# Designing a minibinder against a Desulfobacterales histidine kinase

F95, a large aromatic residue on a helix, is the landmark of this site on a histidine kinase from Desulfobacterales. Nearby lie the hydrophobic L88 and V91, the loop residue Y100, and a strand running from D101 to A104.

Target sequence: MKDVFTICVLDDEPIVGDRLKPELEEDGYEVEVFTDSASAIRRLDEKCFDIFITDLKMEGVDGMGFLEKVKESCKNSEVIMITGYATLESVRESFVRGAYDVIAKPFRIDEIRAAVKKARSRVRKTRG

Starting binder: MTAREQILREIDYILAMLFTPGHRVNRAIKEGNVAQVIADTRALGKALVKDGKELLRLARKLKKEEQ

In silico complex, binder last:
């Protein structure tokens, strides 16, 4: 069984996953990219990822709904939210619901890489 | 959207973007990671200086809209 950290990227803008996947794979992560929330939710029935990176605002089940699903189904996972339309209430609520971090769009790749690295350290502690 | 509504949204957005660095400082403190506390506190301080100036500008701009 592989001991490689896995990342799910969920963002309805394909450019986001297209930019993040190769960079995170270069860092040694296994990355799956989804552009619709329904597909990502179905994937949760098959496996939990160590780290989820999700857009806050999407059609269908939004990022807050996805966060809640992940925290119910994947207790040892961390979720990083990304958002272009943050409000104080939505950012606060993301953290209340257990998001590890919230990062504004537009973002630098290095911001995501740093957040993932910190989240990975937290995942390792909870996995024992 | 009115000019007033736009200014109020800008203020809310700044508050939203200040929440995250505050949360990061608090988490680093709880984890006992002093090096991270130093780094995150510096980042929060820089954000507060920058955003404090912007909030003063927006407060002035909002006052003009109410005249």
């Amino acid at each position: 069984m592989k001991d490689v950290f896995t990342i799910c990227v969920l963002d309805d803008e394909p450019i986001v996953g297209d930019r993040l996947k190769p960079e995170l794979e270069e860092d040694g992560y296994e990355v799956e990219v989804f552009t619709d929330s329904a597909s990502a939710i179905r994937r949760l029935d098959e496996k939990c990822f160590d780290i989820f990176i999700t857009d806050l605002k999407m059609e269908g089940v939004d990022g807050m709904g996805f966060l809640e699903k992940v925290k119910e189904s994947c207790k040892n996972s961390e979720v990083i939210m990304i958002t272009g339309y943050a409000t104080l209430e939505s950012v606060r609520e993301s953290f209340v619901r257990g998001a590890y971090d919230v990062i504004a769009k537009p973002f630098r790749i290095d911001e995501i890489r740093a957040a993932v690295k910190k989240a990975r350290s937290r995942v390792r502690k909870t996995r024992g | 959207m009115t000019a007033r509504e736009q200014i109020l949204r800008e203020i809310d957005y700044i508050l939203a973007m200040l929440f995250t660095p505050g949360h990061r400082v608090n988490r680093a403190i709880k984890e006992g990671n002093v090096a991270q506390v130093i780094a995150d506190t510096r980042a929060l301080g820089k954000a507060l200086v920058k955003d404090g100036k912007e909030l003063l500008r927006l407060a002035r701009k909002l006052k003009k809209e109410e005249q």

The 67-residue binder meets the site mainly through helix 1. All structures here are models, and their estimated effects on binding await experimental testing. Each step mutates the incumbent, the best design so far, and is compared with it. Residues named with numbers above 67 belong to the target, the rest to the binder.

## M17K/R24I

Problem: What does M17K/R24I do to helix 1?

Solution: Predicted affinity falls sharply, and the binder cannot be placed reliably. In the starting design, M17 rests against target A104 and R24 forms a salt bridge with D101. Lysine brings charge to a nonpolar contact, while isoleucine cannot pair with an acid, so either could be responsible.

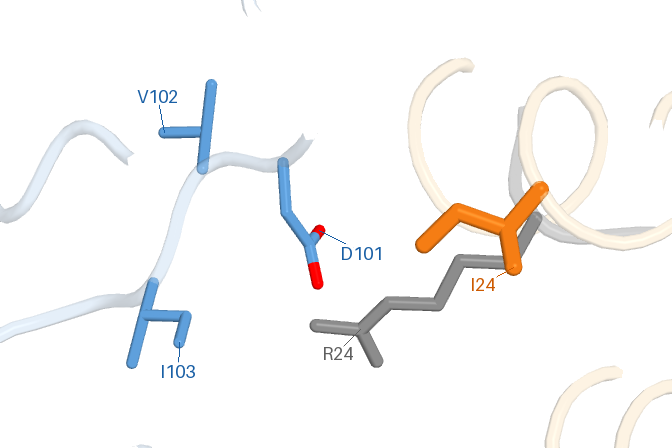
R24I, overlaid on the earlier pose near D101, V102 and I103, with the old side chain gray, the new one orange and target residues blue. The close-ups each come from a single predicted structure, whose polar contacts are dashed; the text follows the consensus of the predictions, so the two can differ.

## R27K/D40L

Problem: How does R27K/D40L, spanning both helices, fare?

Solution: It is strongly disfavored by the calculation, leaving the pose uncertain. R27 lies against target Y100 and hydrogen-bonds to its backbone, whereas D40 only grazes K118. Lysine lacks arginine's flat guanidinium group, which may matter beside a ring.

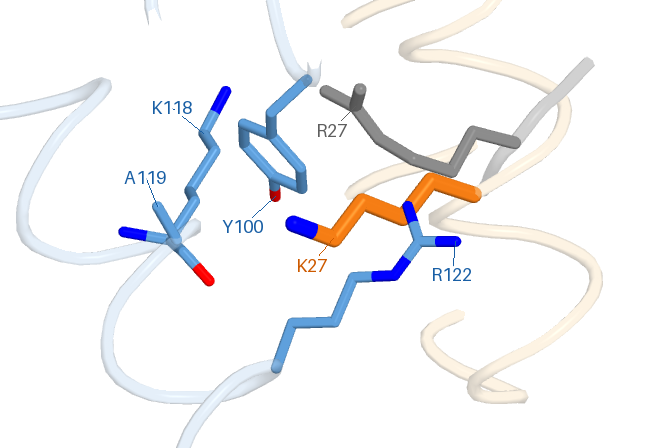
R27K, overlaid on the earlier pose near Y100, K118 and R122.

## D12S/T20Y

Problem: What follows from D12S/T20Y in helix 1?

Solution: Predicted affinity is much lower, with no dependable pose. D12 and T20 hydrogen-bond to the target backbone at L88 and V102, respectively. Serine may be too short for the first role, and tyrosine too bulky for the second.

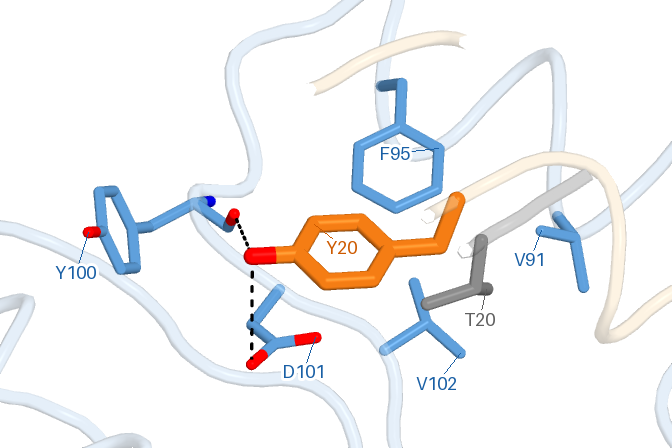
T20Y with target V91, F95 and V102.

## Y13E/T20I

Problem: How does Y13E/T20I compare?

Solution: It is expected to enhance affinity and becomes the incumbent. I20 trades threonine's hydrogen bond and F95 contact for nonpolar contact with target V91 and V102, while E13 largely gives up tyrosine's contact with A86. R24 gains a hydrogen bond to the V102 backbone, and R27 a salt bridge with D101. Isoleucine plausibly suits the two valines, though its effect is not isolated.

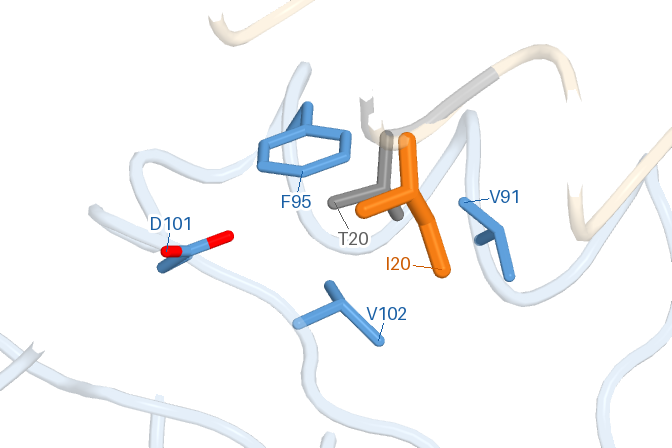
T20I with target V91, F95 and V102.

## R24K/R27H

Problem: What happens when R24K/R27H replaces both arginines facing target D101?

Solution: Predicted affinity decreases steeply. K24 keeps the salt bridge but loses the V102 backbone bond, and H27 leaves Y100 and D101 for R122. Arginine's ability to engage several partners at once seems valuable here.

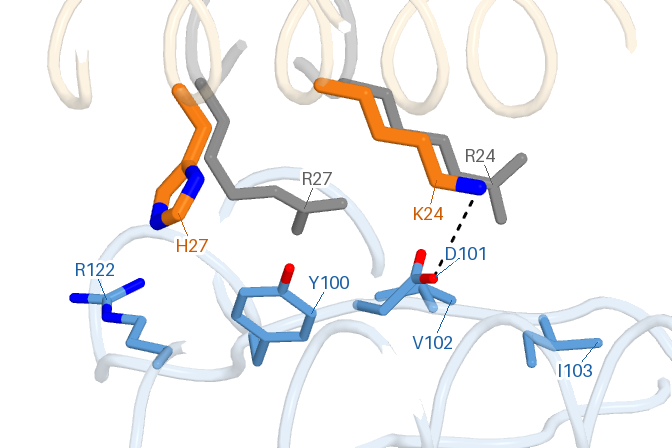
R24K and R27H with target Y100, D101, V102 and R122.

## R9F/E31F

Problem: What is the effect of R9F/E31F at the interface's edges?

Solution: The pair is expected to reduce affinity greatly. Both original residues only brush the target. F9 now lies against Y85, the F31 backbone hydrogen-bonds to K125, and D40 pairs with K118. These added contacts do not explain the decline.

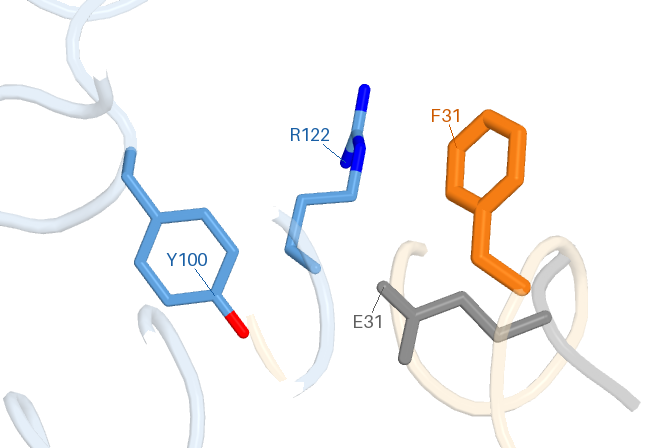
E31F with target Y100 and R122.

## H23D/R24Y

Problem: Where does H23D/R24Y lead?

Solution: Predicted affinity drops far, and no credible pose emerges. Aspartate replaces the histidine ring beside target F95, and tyrosine removes the positive charge facing D101. Both substitutions look poorly matched to those partners.

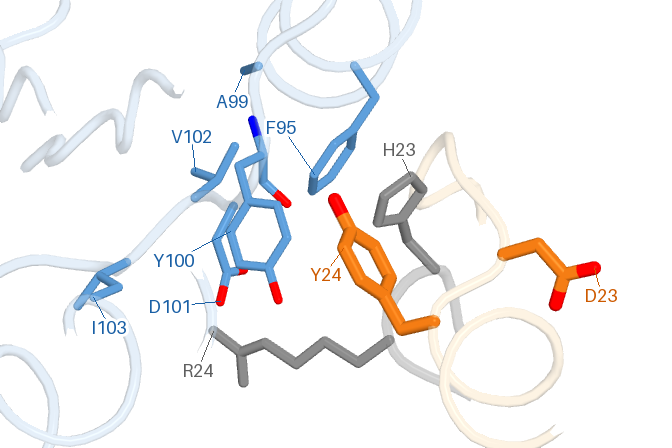
H23D and R24Y, overlaid on the earlier pose near F95, D101 and V102.

## P21R/K63E

Problem: Does P21R/K63E, one mutation per helix, matter?

Solution: Predicted affinity increases, making this the incumbent. Neither position holds a lasting target contact before or after, and R27 merely approaches the like-charged K118, so contacts offer no explanation. Removing proline may steady helix 1.

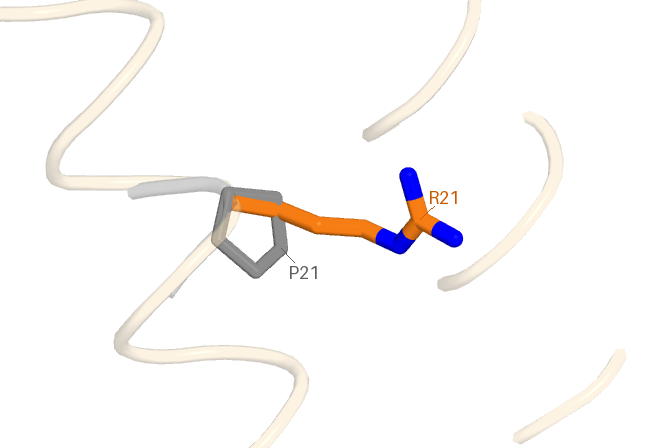
P21R, with no target residue close enough to draw.

## I20E/H23M

Problem: What comes of I20E/H23M?

Solution: The calculation disfavors it heavily and finds no reliable pose. Glutamate puts a charge where I20 meets target V91 and V102, which is probably costly. Methionine also replaces the ring that touches F95.

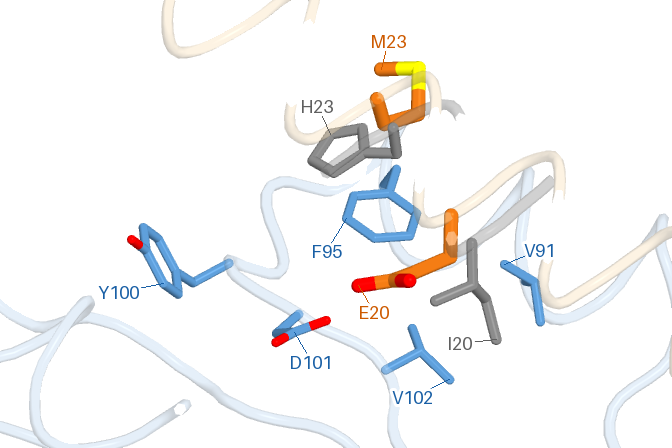
I20E and H23M with target V91, F95 and V102.

## I20V/D40G

Problem: How do the smaller side chains of I20V/D40G perform?

Solution: Predicted affinity is essentially unchanged, and the incumbent stays. V20 keeps target V91 and V102 and also touches F95, suggesting that valine can stand in for isoleucine. The faint contact between D40 and K118 disappears, as does R27's salt bridge with D101.

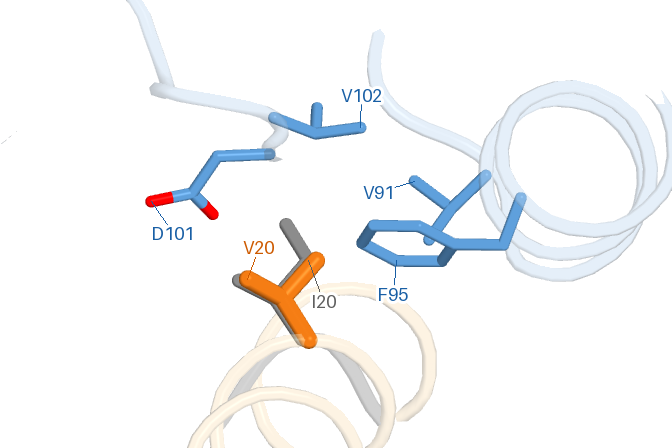
I20V with target V91, F95 and V102.

## R21M/V34M

Problem: What does R21M/V34M change?

Solution: Predicted affinity holds about level, so neither mutation is kept. Both positions remain without persistent target contacts. The earlier gain therefore seems not to require arginine at 21.

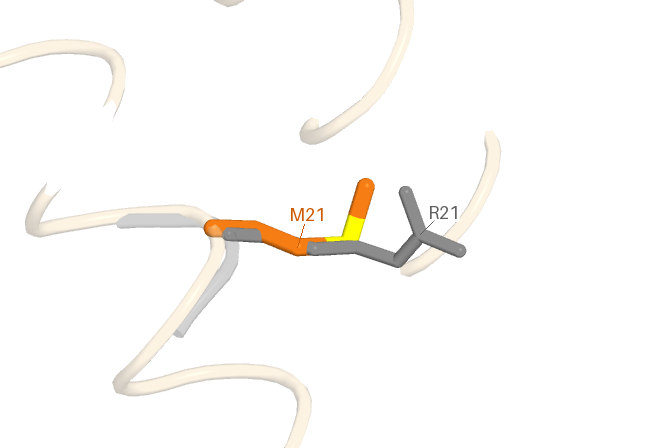
R21M, with no target residue near enough to show.

## E13Y/F19Y

Problem: What is the result of introducing tyrosines with E13Y/F19Y?

Solution: It is favored by the calculation and becomes the incumbent. Y13 restores the original contact with target A86, while Y19 keeps phenylalanine's place against L88, V91, R92 and F95. The restored contact may help, but the two effects cannot be separated.

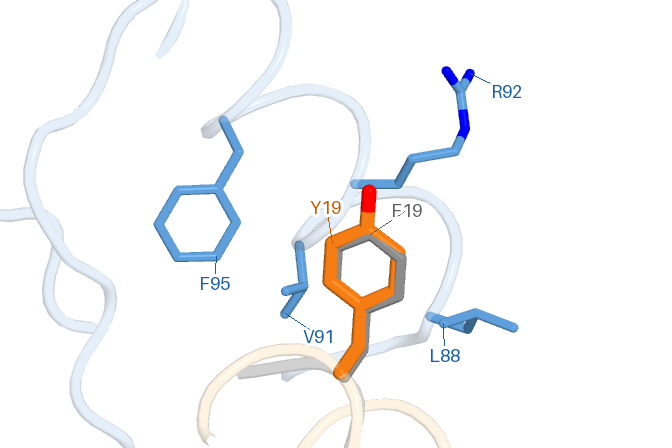
F19Y with target L88, V91, R92 and F95.

## A16M/I20Y

Problem: How does the added bulk of A16M/I20Y play out?

Solution: Predicted affinity is far lower, and the pose is unresolved. A16 sits against target A86 and T87, and I20 against V91, F95 and V102. Larger side chains may hold the helix away from this surface.

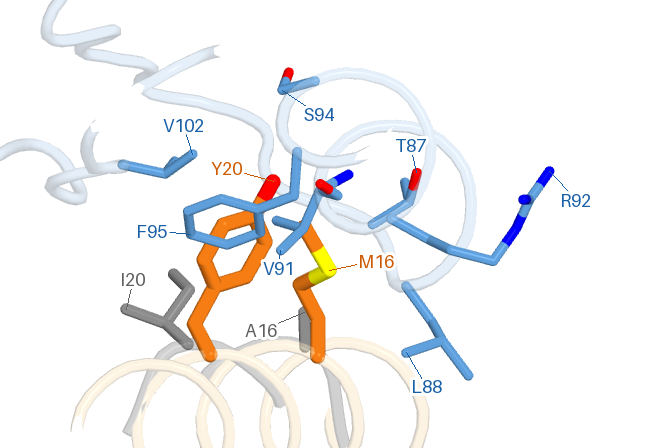
A16M and I20Y, overlaid on the earlier pose near T87, V91, F95 and V102.

## Y19Q/R24Q

Problem: What do the glutamines of Y19Q/R24Q do?

Solution: They are expected to reduce affinity substantially. Q19 keeps target L88 and V91 but loses R92 and F95. Q24 hydrogen-bonds to D101 without arginine's salt bridge or V102 backbone bond. Glutamine apparently supplies too little surface, too little charge, or both.

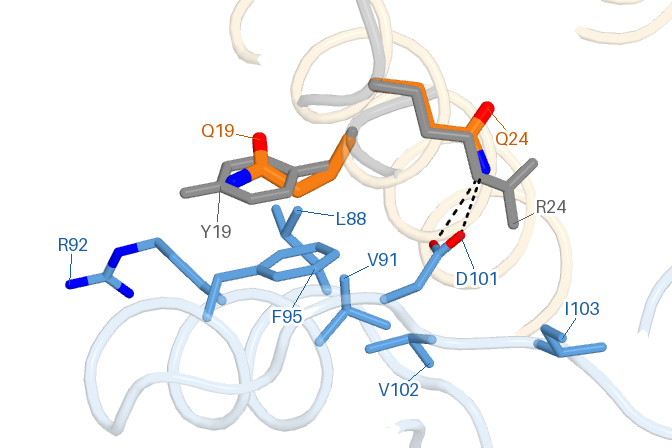
Y19Q and R24Q with target R92, F95, D101 and V102.

## Y13V/R24K

Problem: How does Y13V/R24K measure up?

Solution: Predicted affinity decreases markedly. V13 scarcely reaches target A86, K24 again misses the V102 backbone, and R27 loses its D101 salt bridge. Because E13 also made little contact in a favored design, suspicion falls more on lysine.

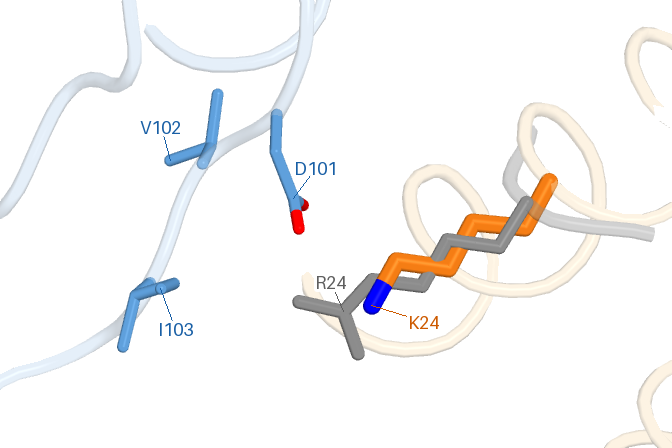
R24K with target D101, V102 and I103.

## R24M/R27K

Problem: What happens with R24M/R27K?

Solution: Predicted affinity is lower, though less dramatically than with other replacements of R24. M24 lies against target Y100 and D101, and K27 keeps the Y100 backbone bond, but both salt bridges to D101 vanish. A new one between E31 and R122 may partly compensate.

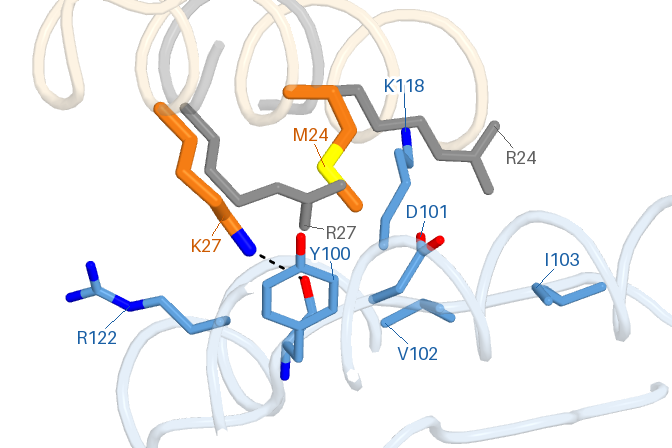
R24M and R27K with target Y100, D101 and R122.

## D12H/I20L

Problem: What does D12H/I20L bring?

Solution: It is strongly disfavored by the calculation. H12 loses aspartate's contact with target T87 and its L88 backbone bond, and L15 also parts from L88. L20 keeps F95 and V102 but misses V91, perhaps because leucine branches farther from the backbone.

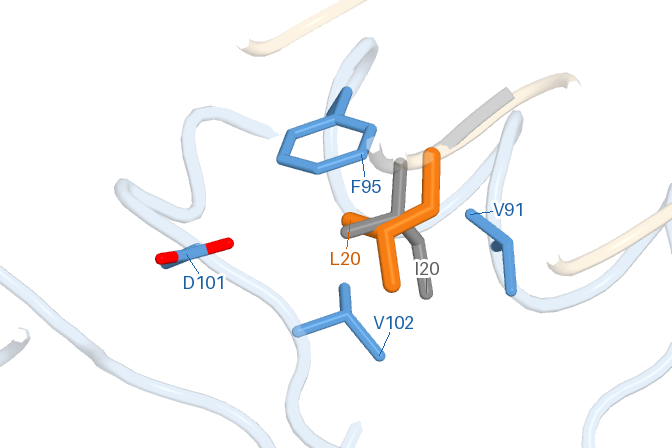
I20L with target V91, F95 and V102.

## D12L/H23N

Problem: How does D12L/H23N turn out?

Solution: Predicted affinity falls a long way. N23 still touches target F95, but L12 cannot make aspartate's hydrogen bond. L15 again loses L88, and I20 loses F95, suggesting that D12 helps seat the helix.

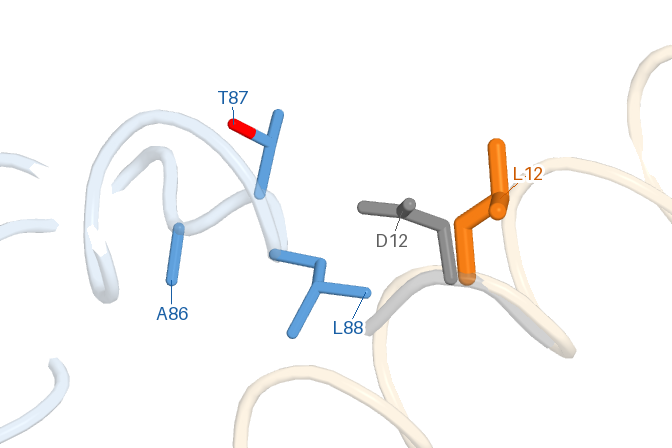
D12L with target A86, T87 and L88.

## What this target wants

The best design carries F19Y/T20I/P21R/K63E, with Y13 restored. Its modeled interface is confident, and its predicted affinity is far higher than that of the starting design.

Final binder: MTAREQILREIDYILAMLYIRGHRVNRAIKEGNVAQVIADTRALGKALVKDGKELLRLARKLEKEEQ

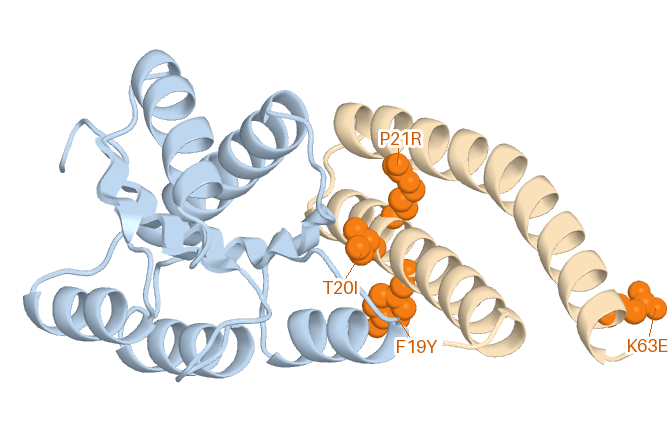
The final complex, with the target pale blue, the binder pale orange and side chains that differ from the start as orange spheres.

Since the mutations come in pairs, preferences at single positions are inferences. The predictions favor a helix with a nonpolar center and polar anchors on either side. The center takes a small residue at 16, an aromatic ring at 19 against target L88, V91, R92 and F95, and isoleucine or valine at 20 against V91 and V102. Y13, L15, M17 and H23 complete that face. One anchor is aspartate at 12, bonded to the L88 backbone. The other is the arginine pair at 24 and 27, engaging D101 and the neighboring backbone.

The calculations argue against bulk at 16 or 20, acidic residues facing the hydrophobic patch, and replacing the anchors, even by lysine in place of arginine. They also favor designs without proline at 21, and give no reward for the extra aromatic rings tried at the edges.